# Replacements in a nanobody against a DUF427 protein

A tryptophan on one of the target's strands marked the site, which also held tyrosines, a glutamine and a loop-borne aspartate. The target was a DUF427 domain-containing protein from Alphaproteobacteria, and the binder was a nanobody. All structures, and all judgments of whether a change raised, lowered or preserved binding, were computed rather than measured.

Target sequence: MTEMAADPSSVPIYPAQSDMQPNARRLLVFVRAAGRVRALCEGETGADSQSALLVCELSHSRVYYFPREDVRLDLLVGVAQTSHCPRKGDASYFAFRAADGPVVAWSYEDPIEKAMPLGGYVAFYEDHVTLDIEG

Starting nanobody: QVQLQESGGGLVQPGGSLRLSCAASGTDVRIHLMGWYRQAPGKERELVASIDMFGGTNYAESVEGRFTISRDNVKNTLYLQMNSLKPEDTAMYYCRDLVKNSWGQGTQVTVSS

Structure prediction before any mutation:
């Protein structure tokens, strides 16, 4: 058994390479990245982190989320689009360099309690970035 | 290439219903931020509804409770169920893949007594 919080308000984050899987009672599983992860976008390093989170969601792909401080936010422009996910909260979206361009990234700025570990973290659409994952 | 083909528009009386479809190729509606937009004559194009990879949605205030966005991942098709239609819903409706920044050609919805 990996690191588990006893406090009901805490959400566990499992060690790298944990085999913990989401299920009907635990719809989101948070796993530490095994090593450095970079998001490479149009010849730029859009994010570079030793502390990314791999978020596993039932019926969905596994997605890396980057701590905000490890993201080149100067390359991203917030767009007016939003969405509401009942499991994570309200998503904000970002385009690369200009607001009228393609959406390349999203973030849950104030996630609901069960998704708190990803608060403020940024994820990227792999249509626009290449993920370089070490480990 | 991304291709988005809308269908299902038409003439309907107030209070009626229509279901719009957007068949997609060259993209994956399952994993992209997808949206329906509309443009009435002389008006700016506006967002009606959007859906993300995780099923998160957003609706314009004017359609909330009446319209439902959904998708069929097997058919790679986006839908807009429009209920309780009003004359002010008359517009050309467009499907958009916001990640690819691609638009369909539109389908006309006309609500008239």
């Amino acid at each position: 058994m990996t690191e588990m919080a006893a406090d009901p308000s805490s959400v566990p984050i499992y060690p790298a390479q944990s085999d913990m899987q989401p299920n009907a009672r635990r719809l989101l599983v948070f796993v530490r990245a095994a090593g450095r992860v970079r998001a490479l976008c149009e010849g730029e390093t859009g994010a570079d982190s030793q502390s990314a989170l791999l978020v596993c969601e039932l019926s969905h792909s596994r997605v890396y989320y980057f701590p905000r401080e490890d993201v080149r936010l100067d390359l991203l422009v917030g767009v007016a689009q939003t969405s509401h996910c009942p499991r994570k909260g309200d998503a904000s979206y970002f385009a690369f360099r200009a607001a009228d361009g393609p959406v390349v990234a999203w973030s849950y700025e104030d996630p609901i309690e069960k998704a708190m570990p990803l608060g403020g973290y940024v994820a990227f659409y792999e249509d626009h970035v290449t993920l370089d994952i070490e480990g | 290439q991304v291709q988005l083909q809308e269908s299902g528009g038409g003439l309907v009386q107030p209070g009626g219903s229509l279901r719009l479809s957007c068949a997609a190729s060259g993209t994956d509606v399952r994993i992209h931020l997808m949206g329906w937009y509309r443009q009435a004559p002389g008006k700016e194009r506006e967002l009606v509804a959007s859906i993300d990879m995780f099923g998160g949605t957003n609706y314009a205030e004017s359609v909330e409770g009446r319209f439902t966005i959904s998708r069929d991942n097997v058919k790679n098709t986006l839908y807009l169920q429009m209920n309780s239609l009003k004359p002010e819903d008359t517009a050309m409706y467009y499907c958009r893949d916001l990640v690819k920044n691609s638009w369909g050609q539109g389908t006309q919805v006309t609500v008239s007594s």

Numbering ran sequentially along each chain, without an antibody scheme. Initially, the nanobody's CDR2 loop rested against that tryptophan, target W106, while CDR1 and CDR3 met target V103 and D127, and the framework touched target Q81. Each round made replacements in the parent, the best nanobody so far.

## Round 1: V29I, L98F

The V29I, L98F variant had a predicted affinity similar to the parent's. CDR1 position 29 made no lasting contact in either form. In CDR3, phenylalanine reproduced leucine's packing against target Q81 and V103 and its backbone hydrogen bond with V103, although binder L33 lost touch with that valine. The starting design remained the parent.

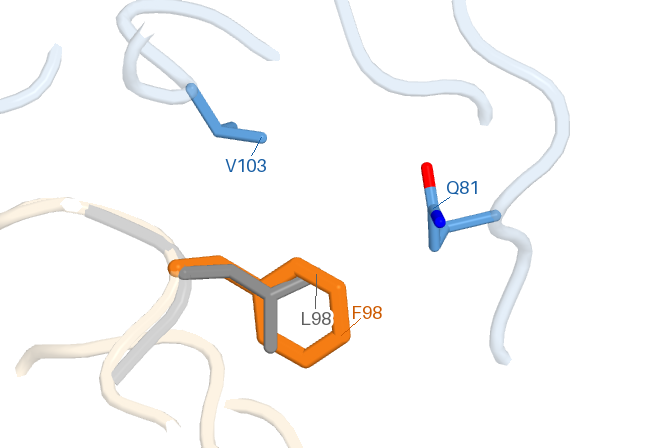
Close-up of L98F beside target Q81 and V103, with the old side chain gray, the new one orange and target residues blue. Here and below, any dashes link polar atoms that lie close in one sampled model; the text counts only contacts that most of the models share.

## Round 2: F54L, G55Y, K100Y

Against the parent, F54L, G55Y and K100Y were predicted to make a far poorer binder, which could not be placed reliably and was dropped. In CDR2, F54 had nestled against target E57, H60, K88 and W106, while G55 grazed target H84. In CDR3, K100 had formed a salt bridge with target D127. Losing the ring, losing the charge or crowding the glycine's position could each have contributed.

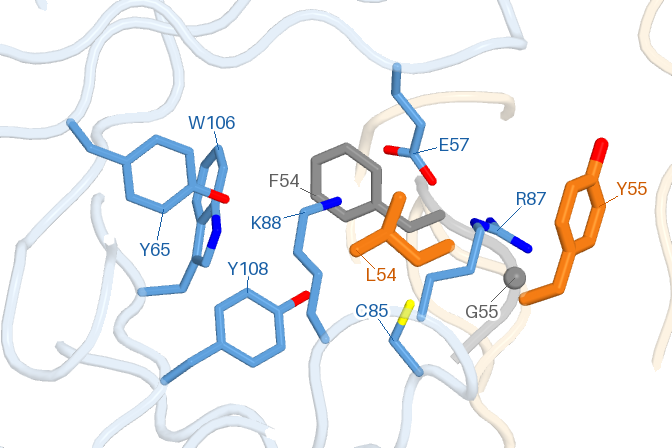
F54L and G55Y with target residues including E57, K88 and W106.

## Round 3: L33F, K100G

Modelled binding after L33F and K100G moved sharply downward from the parent's, leaving no dependable arrangement. CDR1 L33 had lain against target Y93 and V103, where a rigid ring may have fitted badly, and glycine could not replace lysine's charge pairing with target D127. Neither replacement was kept.

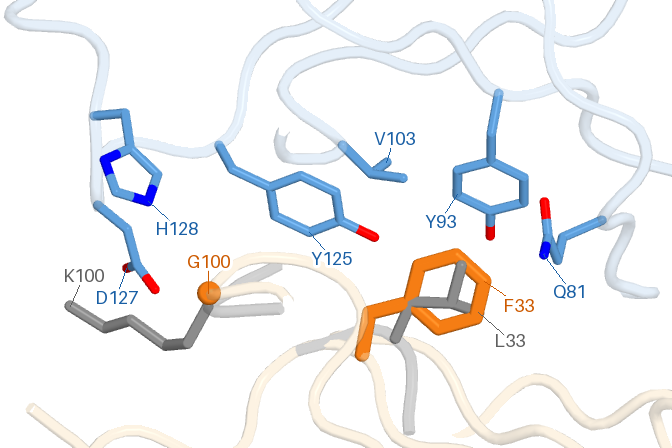
L33F and K100G with target residues including Y93, V103 and D127.

## Round 4: H32N, L98A

The H32N, L98A variant had a much lower predicted affinity than the parent and was discarded. CDR1 H32 had packed against and hydrogen-bonded to target D127, which the smaller asparagine scarcely reached. Binder A98 held target V103 but not Q81, which binder M34 and S50 now contacted. Binder N58 also lost its bond to the target T82 backbone. The weakened histidine site was a plausible cause, though not an isolated one.

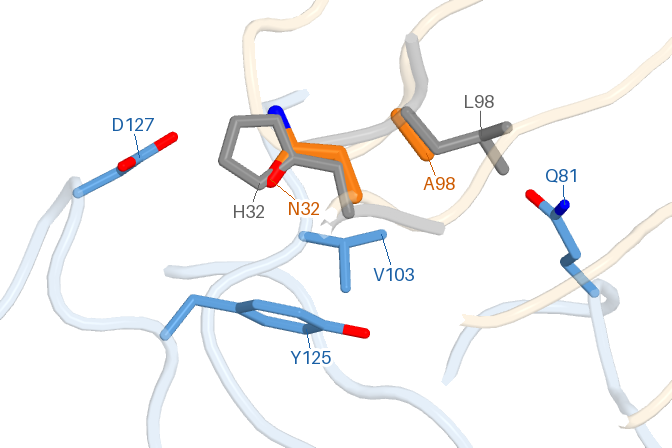
L98A and H32N with target Q81, V103, Y125 and D127.

## Round 5: L33S, D52S, F54T

L33S, D52S and F54T were predicted to leave a much weaker binder than the parent, with no trustworthy placement. All three shortened side chains that had engaged the target, including CDR2 D52, previously hydrogen-bonded to target S83 and Y93. Small hydroxyl-bearing residues probably could not span the same distances or bury as much surface. The parent stayed.

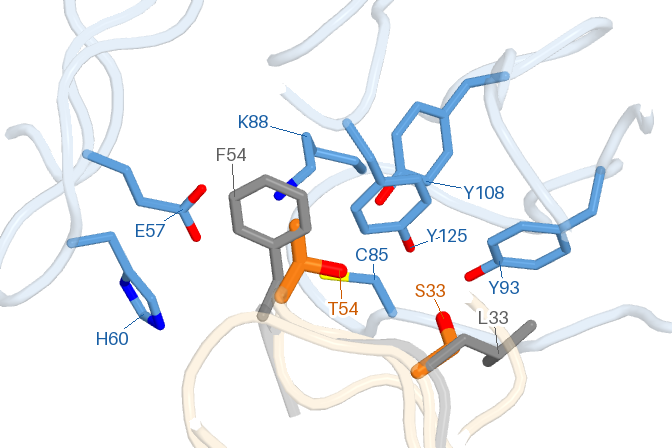
F54T and L33S, overlaid on the parent's pose, with target residues including H60, K88 and Y93.

## Round 6: D52L, F54W

After D52L and F54W, computed binding fell far below the parent's, and no reliable complex emerged. Leucine's side chain could not make aspartate's hydrogen bonds to target S83 and Y93. Tryptophan, though aromatic, may have been too large for the space beside target K88 and W106. Both were set aside.

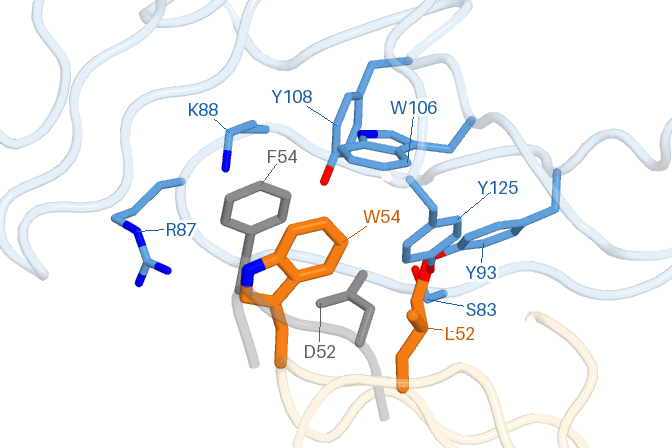
F54W and D52L with target residues including S83, K88, Y93 and W106.

## Round 7: F54N, L98I

For F54N with L98I, predicted affinity was far lower than the parent's, and the variant, lacking a credible placement, was dropped. A small amide was probably a poor substitute for the phenyl ring against target W106. Isoleucine's branching near the backbone might also have disturbed the pairing with target V103.

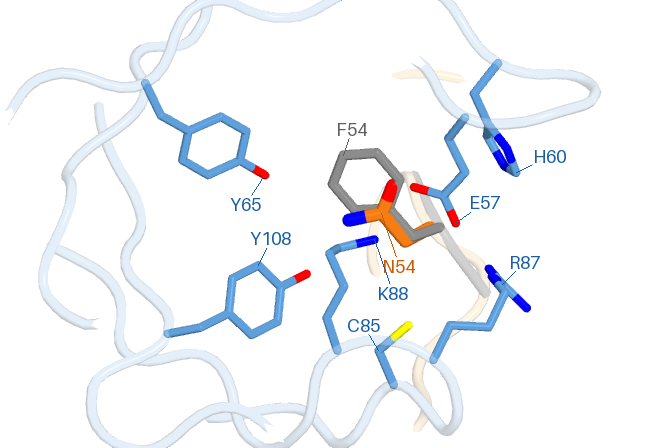
F54N, overlaid on the parent's pose, with target residues including E57, H60 and K88.

## Round 8: M53Q, N58G, L98F

Against the parent, M53Q, N58G and L98F were predicted to make a better binder. CDR2 M53 had contacted target W106 and, through its backbone, H60. Glutamine instead lay against target Y125 and hydrogen-bonded to it, a natural pairing of amide and tyrosine. Binder G58 gave up asparagine's bonds to target T82, while F98 preserved leucine's contacts. Binder L33 and F54 lost their packing with target V103 and H60, respectively.

The new polar contact may have outweighed these losses, but no replacement was tested alone. All three entered the new parent.

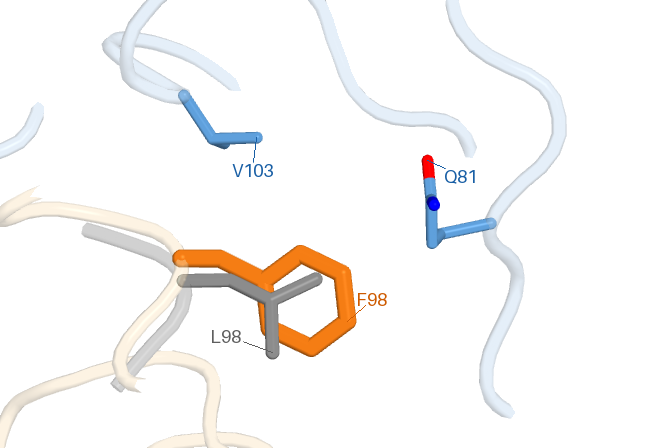
L98F with target Q81 and V103.

## Round 9: R30S, I31K

Per the model, binding after R30S and I31K moved upward from the parent's, and both CDR1 replacements were carried forward. Before and after, position 30 had no stable partner and position 31 only brushed target Y125. Binder F54 regained its packing with target H60, but contacts at the replaced positions did not explain the gain.

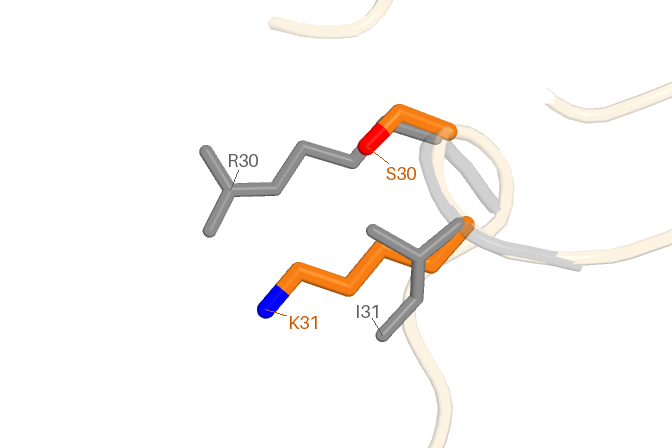
I31K and R30S, with no target residue near enough to be drawn.

## Round 10: L33M, D52Y

The L33M, D52Y variant had a lower predicted affinity than the parent and was not kept. Methionine extended leucine's contact with target Y93 to Q81 and V103. Tyrosine traded aspartate's bonds to target S83 and Y93 for broad packing there and a bond to the target T82 backbone. Meanwhile, binder S50, F54 and T57 lost hydrogen bonds to target T82, R87 and H84, respectively, suggesting that the added bulk had displaced CDR2.

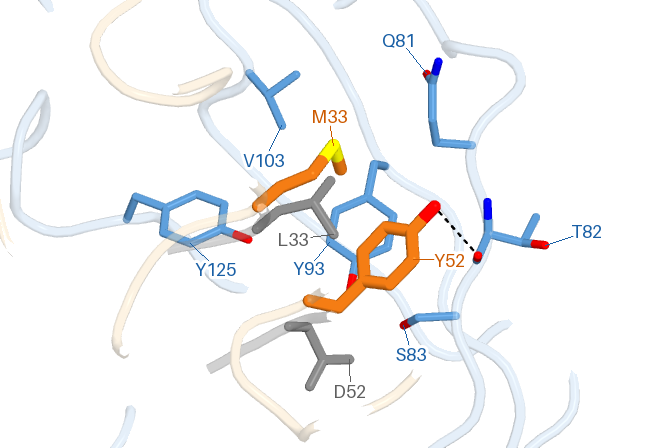
D52Y and L33M with target residues including Q81, T82, S83 and Y93.

## Round 11: H32Y, G56Y

H32Y and G56Y were predicted to yield a far poorer binder than the parent. Binder Y32 preserved histidine's interactions with target D127. In CDR2, where G56 had only skimmed the surface, tyrosine hydrogen-bonded to target E57 and R87 and covered H84, C85 and P86. However, binder F54 lost its hold on target R87 and K88, and binder V99 its packing with target D127. The new contacts may have come at the expense of more useful ones, and the parent stayed.

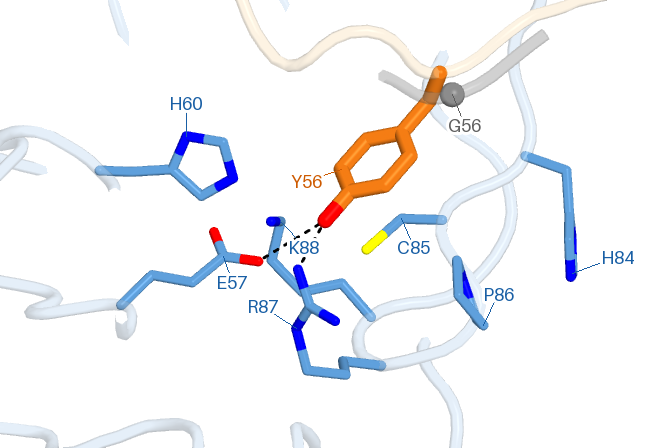
G56Y with target residues including E57, H84, C85, P86 and R87.

## Round 12: T57I, F98P

Modelled binding after T57I and F98P rose above the parent's, and this variant became the parent. CDR2 I57 retained threonine's backbone pairing with target H84. Binder P98 left target Q81 but kept the packing and backbone bond with target V103, presumably through its carbonyl, since proline has no amide hydrogen.

Binder M34 and S50 gained contacts with target Q81, and the backbone of binder L33 bonded to target Y125. Proline may have stiffened CDR3 favorably, although its effect could not be separated from isoleucine's.

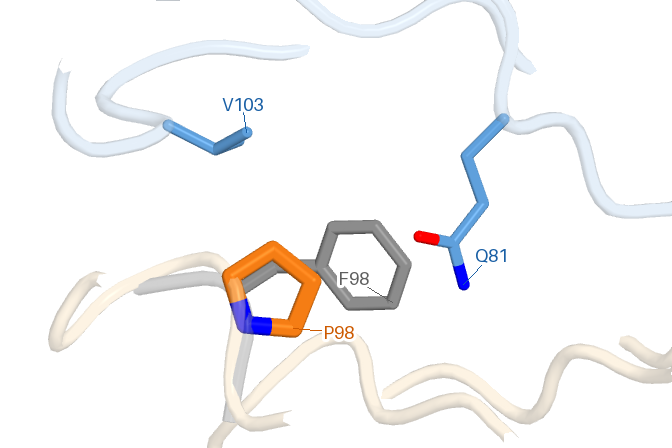
F98P with target Q81 and V103.

## Round 13: D52Y, V99L

With D52Y and V99L, predicted affinity was much lower than the parent's, and the binding geometry was uncertain. The aspartate serving target S83 and Y93 was again removed. CDR3 V99 had fitted against target Y125 and D127, where the longer leucine may have been awkward. Neither was retained.

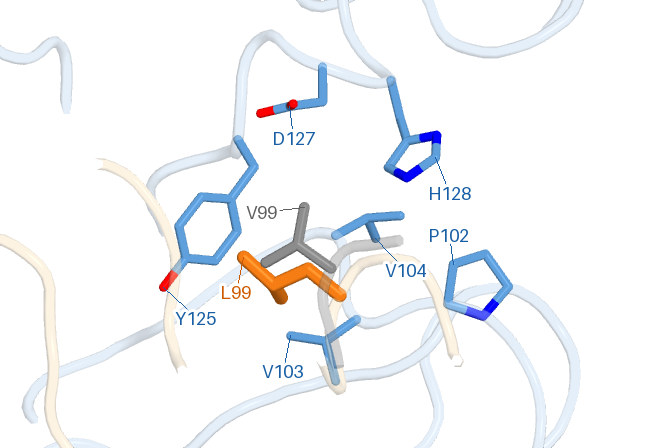
V99L, overlaid on the parent's pose, with target residues including Y125, D127 and H128.

## Round 14: L33M, V99I, N101S

Against the parent, L33M, V99I and N101S were predicted to give a poorer binder, and were dropped. Position 33 lost its backbone bond to target Y125, while I99 added contact with target V103. CDR3 N101 had bonded to the target D100 backbone and rested on P102, but the shorter serine hardly reached that loop. Binder M34 and S50 also lost bonds to target Q81. The extra packing apparently did not repay the lost hydrogen bonds.

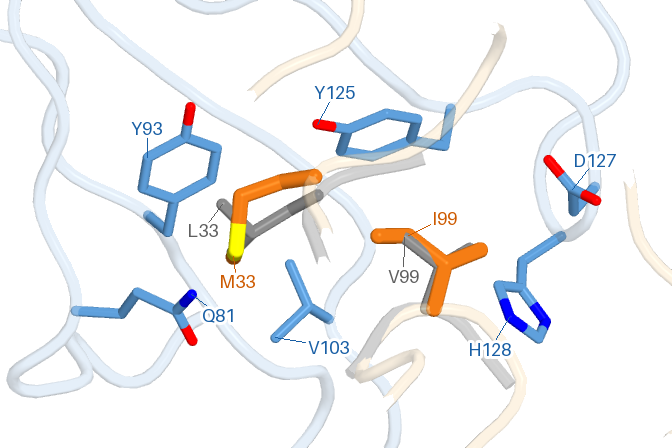
V99I and L33M with target residues including Y93, V103 and Y125.

## Round 15: Q53R, V99I

Computed binding after Q53R and V99I moved downward, so the parent stayed. Arginine only grazed target Y125 and its surroundings, where glutamine had packed and hydrogen-bonded. Isoleucine again reached target V103, and binder L33 lost its backbone bond to target Y125. A looser hold on that tyrosine was a plausible explanation.

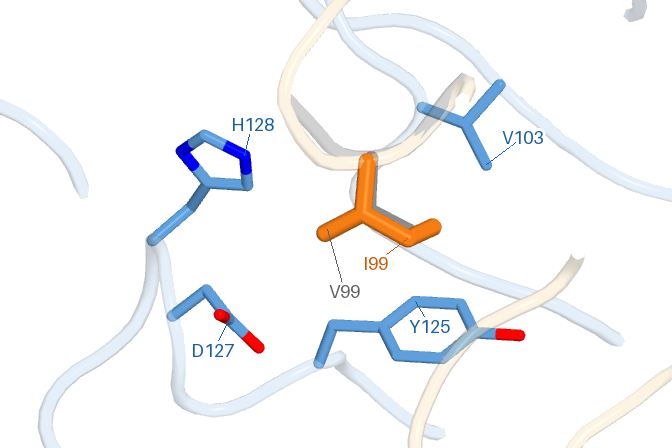
V99I with target V103, Y125, D127 and H128.

## Round 16: L33M, G58T

The L33M, G58T variant had a lower predicted affinity than the parent and was not adopted. Methionine matched leucine's contacts with target Q81, Y93 and Y125, and threonine, like glycine, made only glancing contact around target T82 and S83. Binder S50 lost its hydrogen bond to target Q81, but the contacts otherwise explained little.

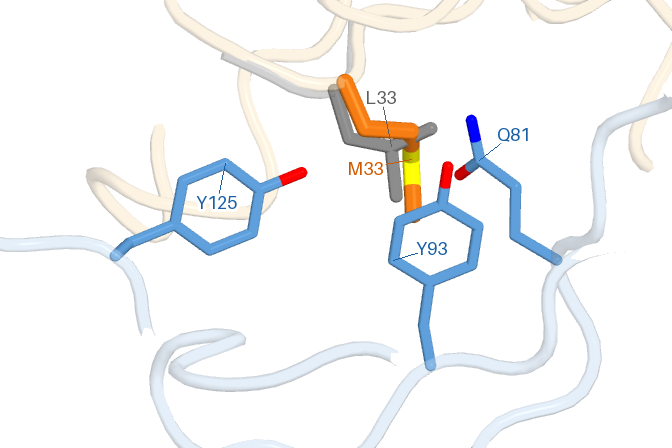
L33M with target Q81, Y93 and Y125.

## The resulting design

The round 12 design was best overall, with predicted binding far better than the start's and a confidently modelled interface. It carried R30S, I31K, M53Q, T57I, N58G and L98P.

Final nanobody: QVQLQESGGGLVQPGGSLRLSCAASGTDVSKHLMGWYRQAPGKERELVASIDQFGGIGYAESVEGRFTISRDNVKNTLYLQMNSLKPEDTAMYYCRDPVKNSWGQGTQVTVSS

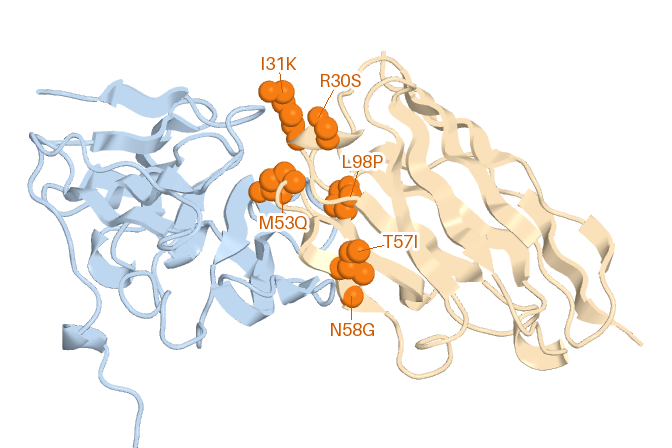
The final complex, with the target pale blue, the nanobody pale orange and side chains differing from the start as orange spheres.

## What the predictions favored

Because replacements came in groups, single-position preferences remained inferences. In CDR2, the predictions favored a phenyl ring at 54 against target K88 and W106, a compact carboxylate at 52 for target S83 and Y93, and an amide at 53 for target Y125. Binder H32 and positively charged K100 held target D127, while modest aliphatic side chains, binder L33 and V99, covered target Y93 and Y125. Binder Y37 and S50 hydrogen-bonded to target Q81, and binder N101 to the target D100 backbone. Binder positions 57 and 98 paired their backbones with target H84 and V103 and accepted more than one side chain.

The predictions disfavored variants that replaced binder F54 or D52, enlarged the CDR2 glycines, or lengthened binder L33 or V99. Added packing repeatedly accompanied weaker predicted binding when it came with the loss of neighboring hydrogen bonds.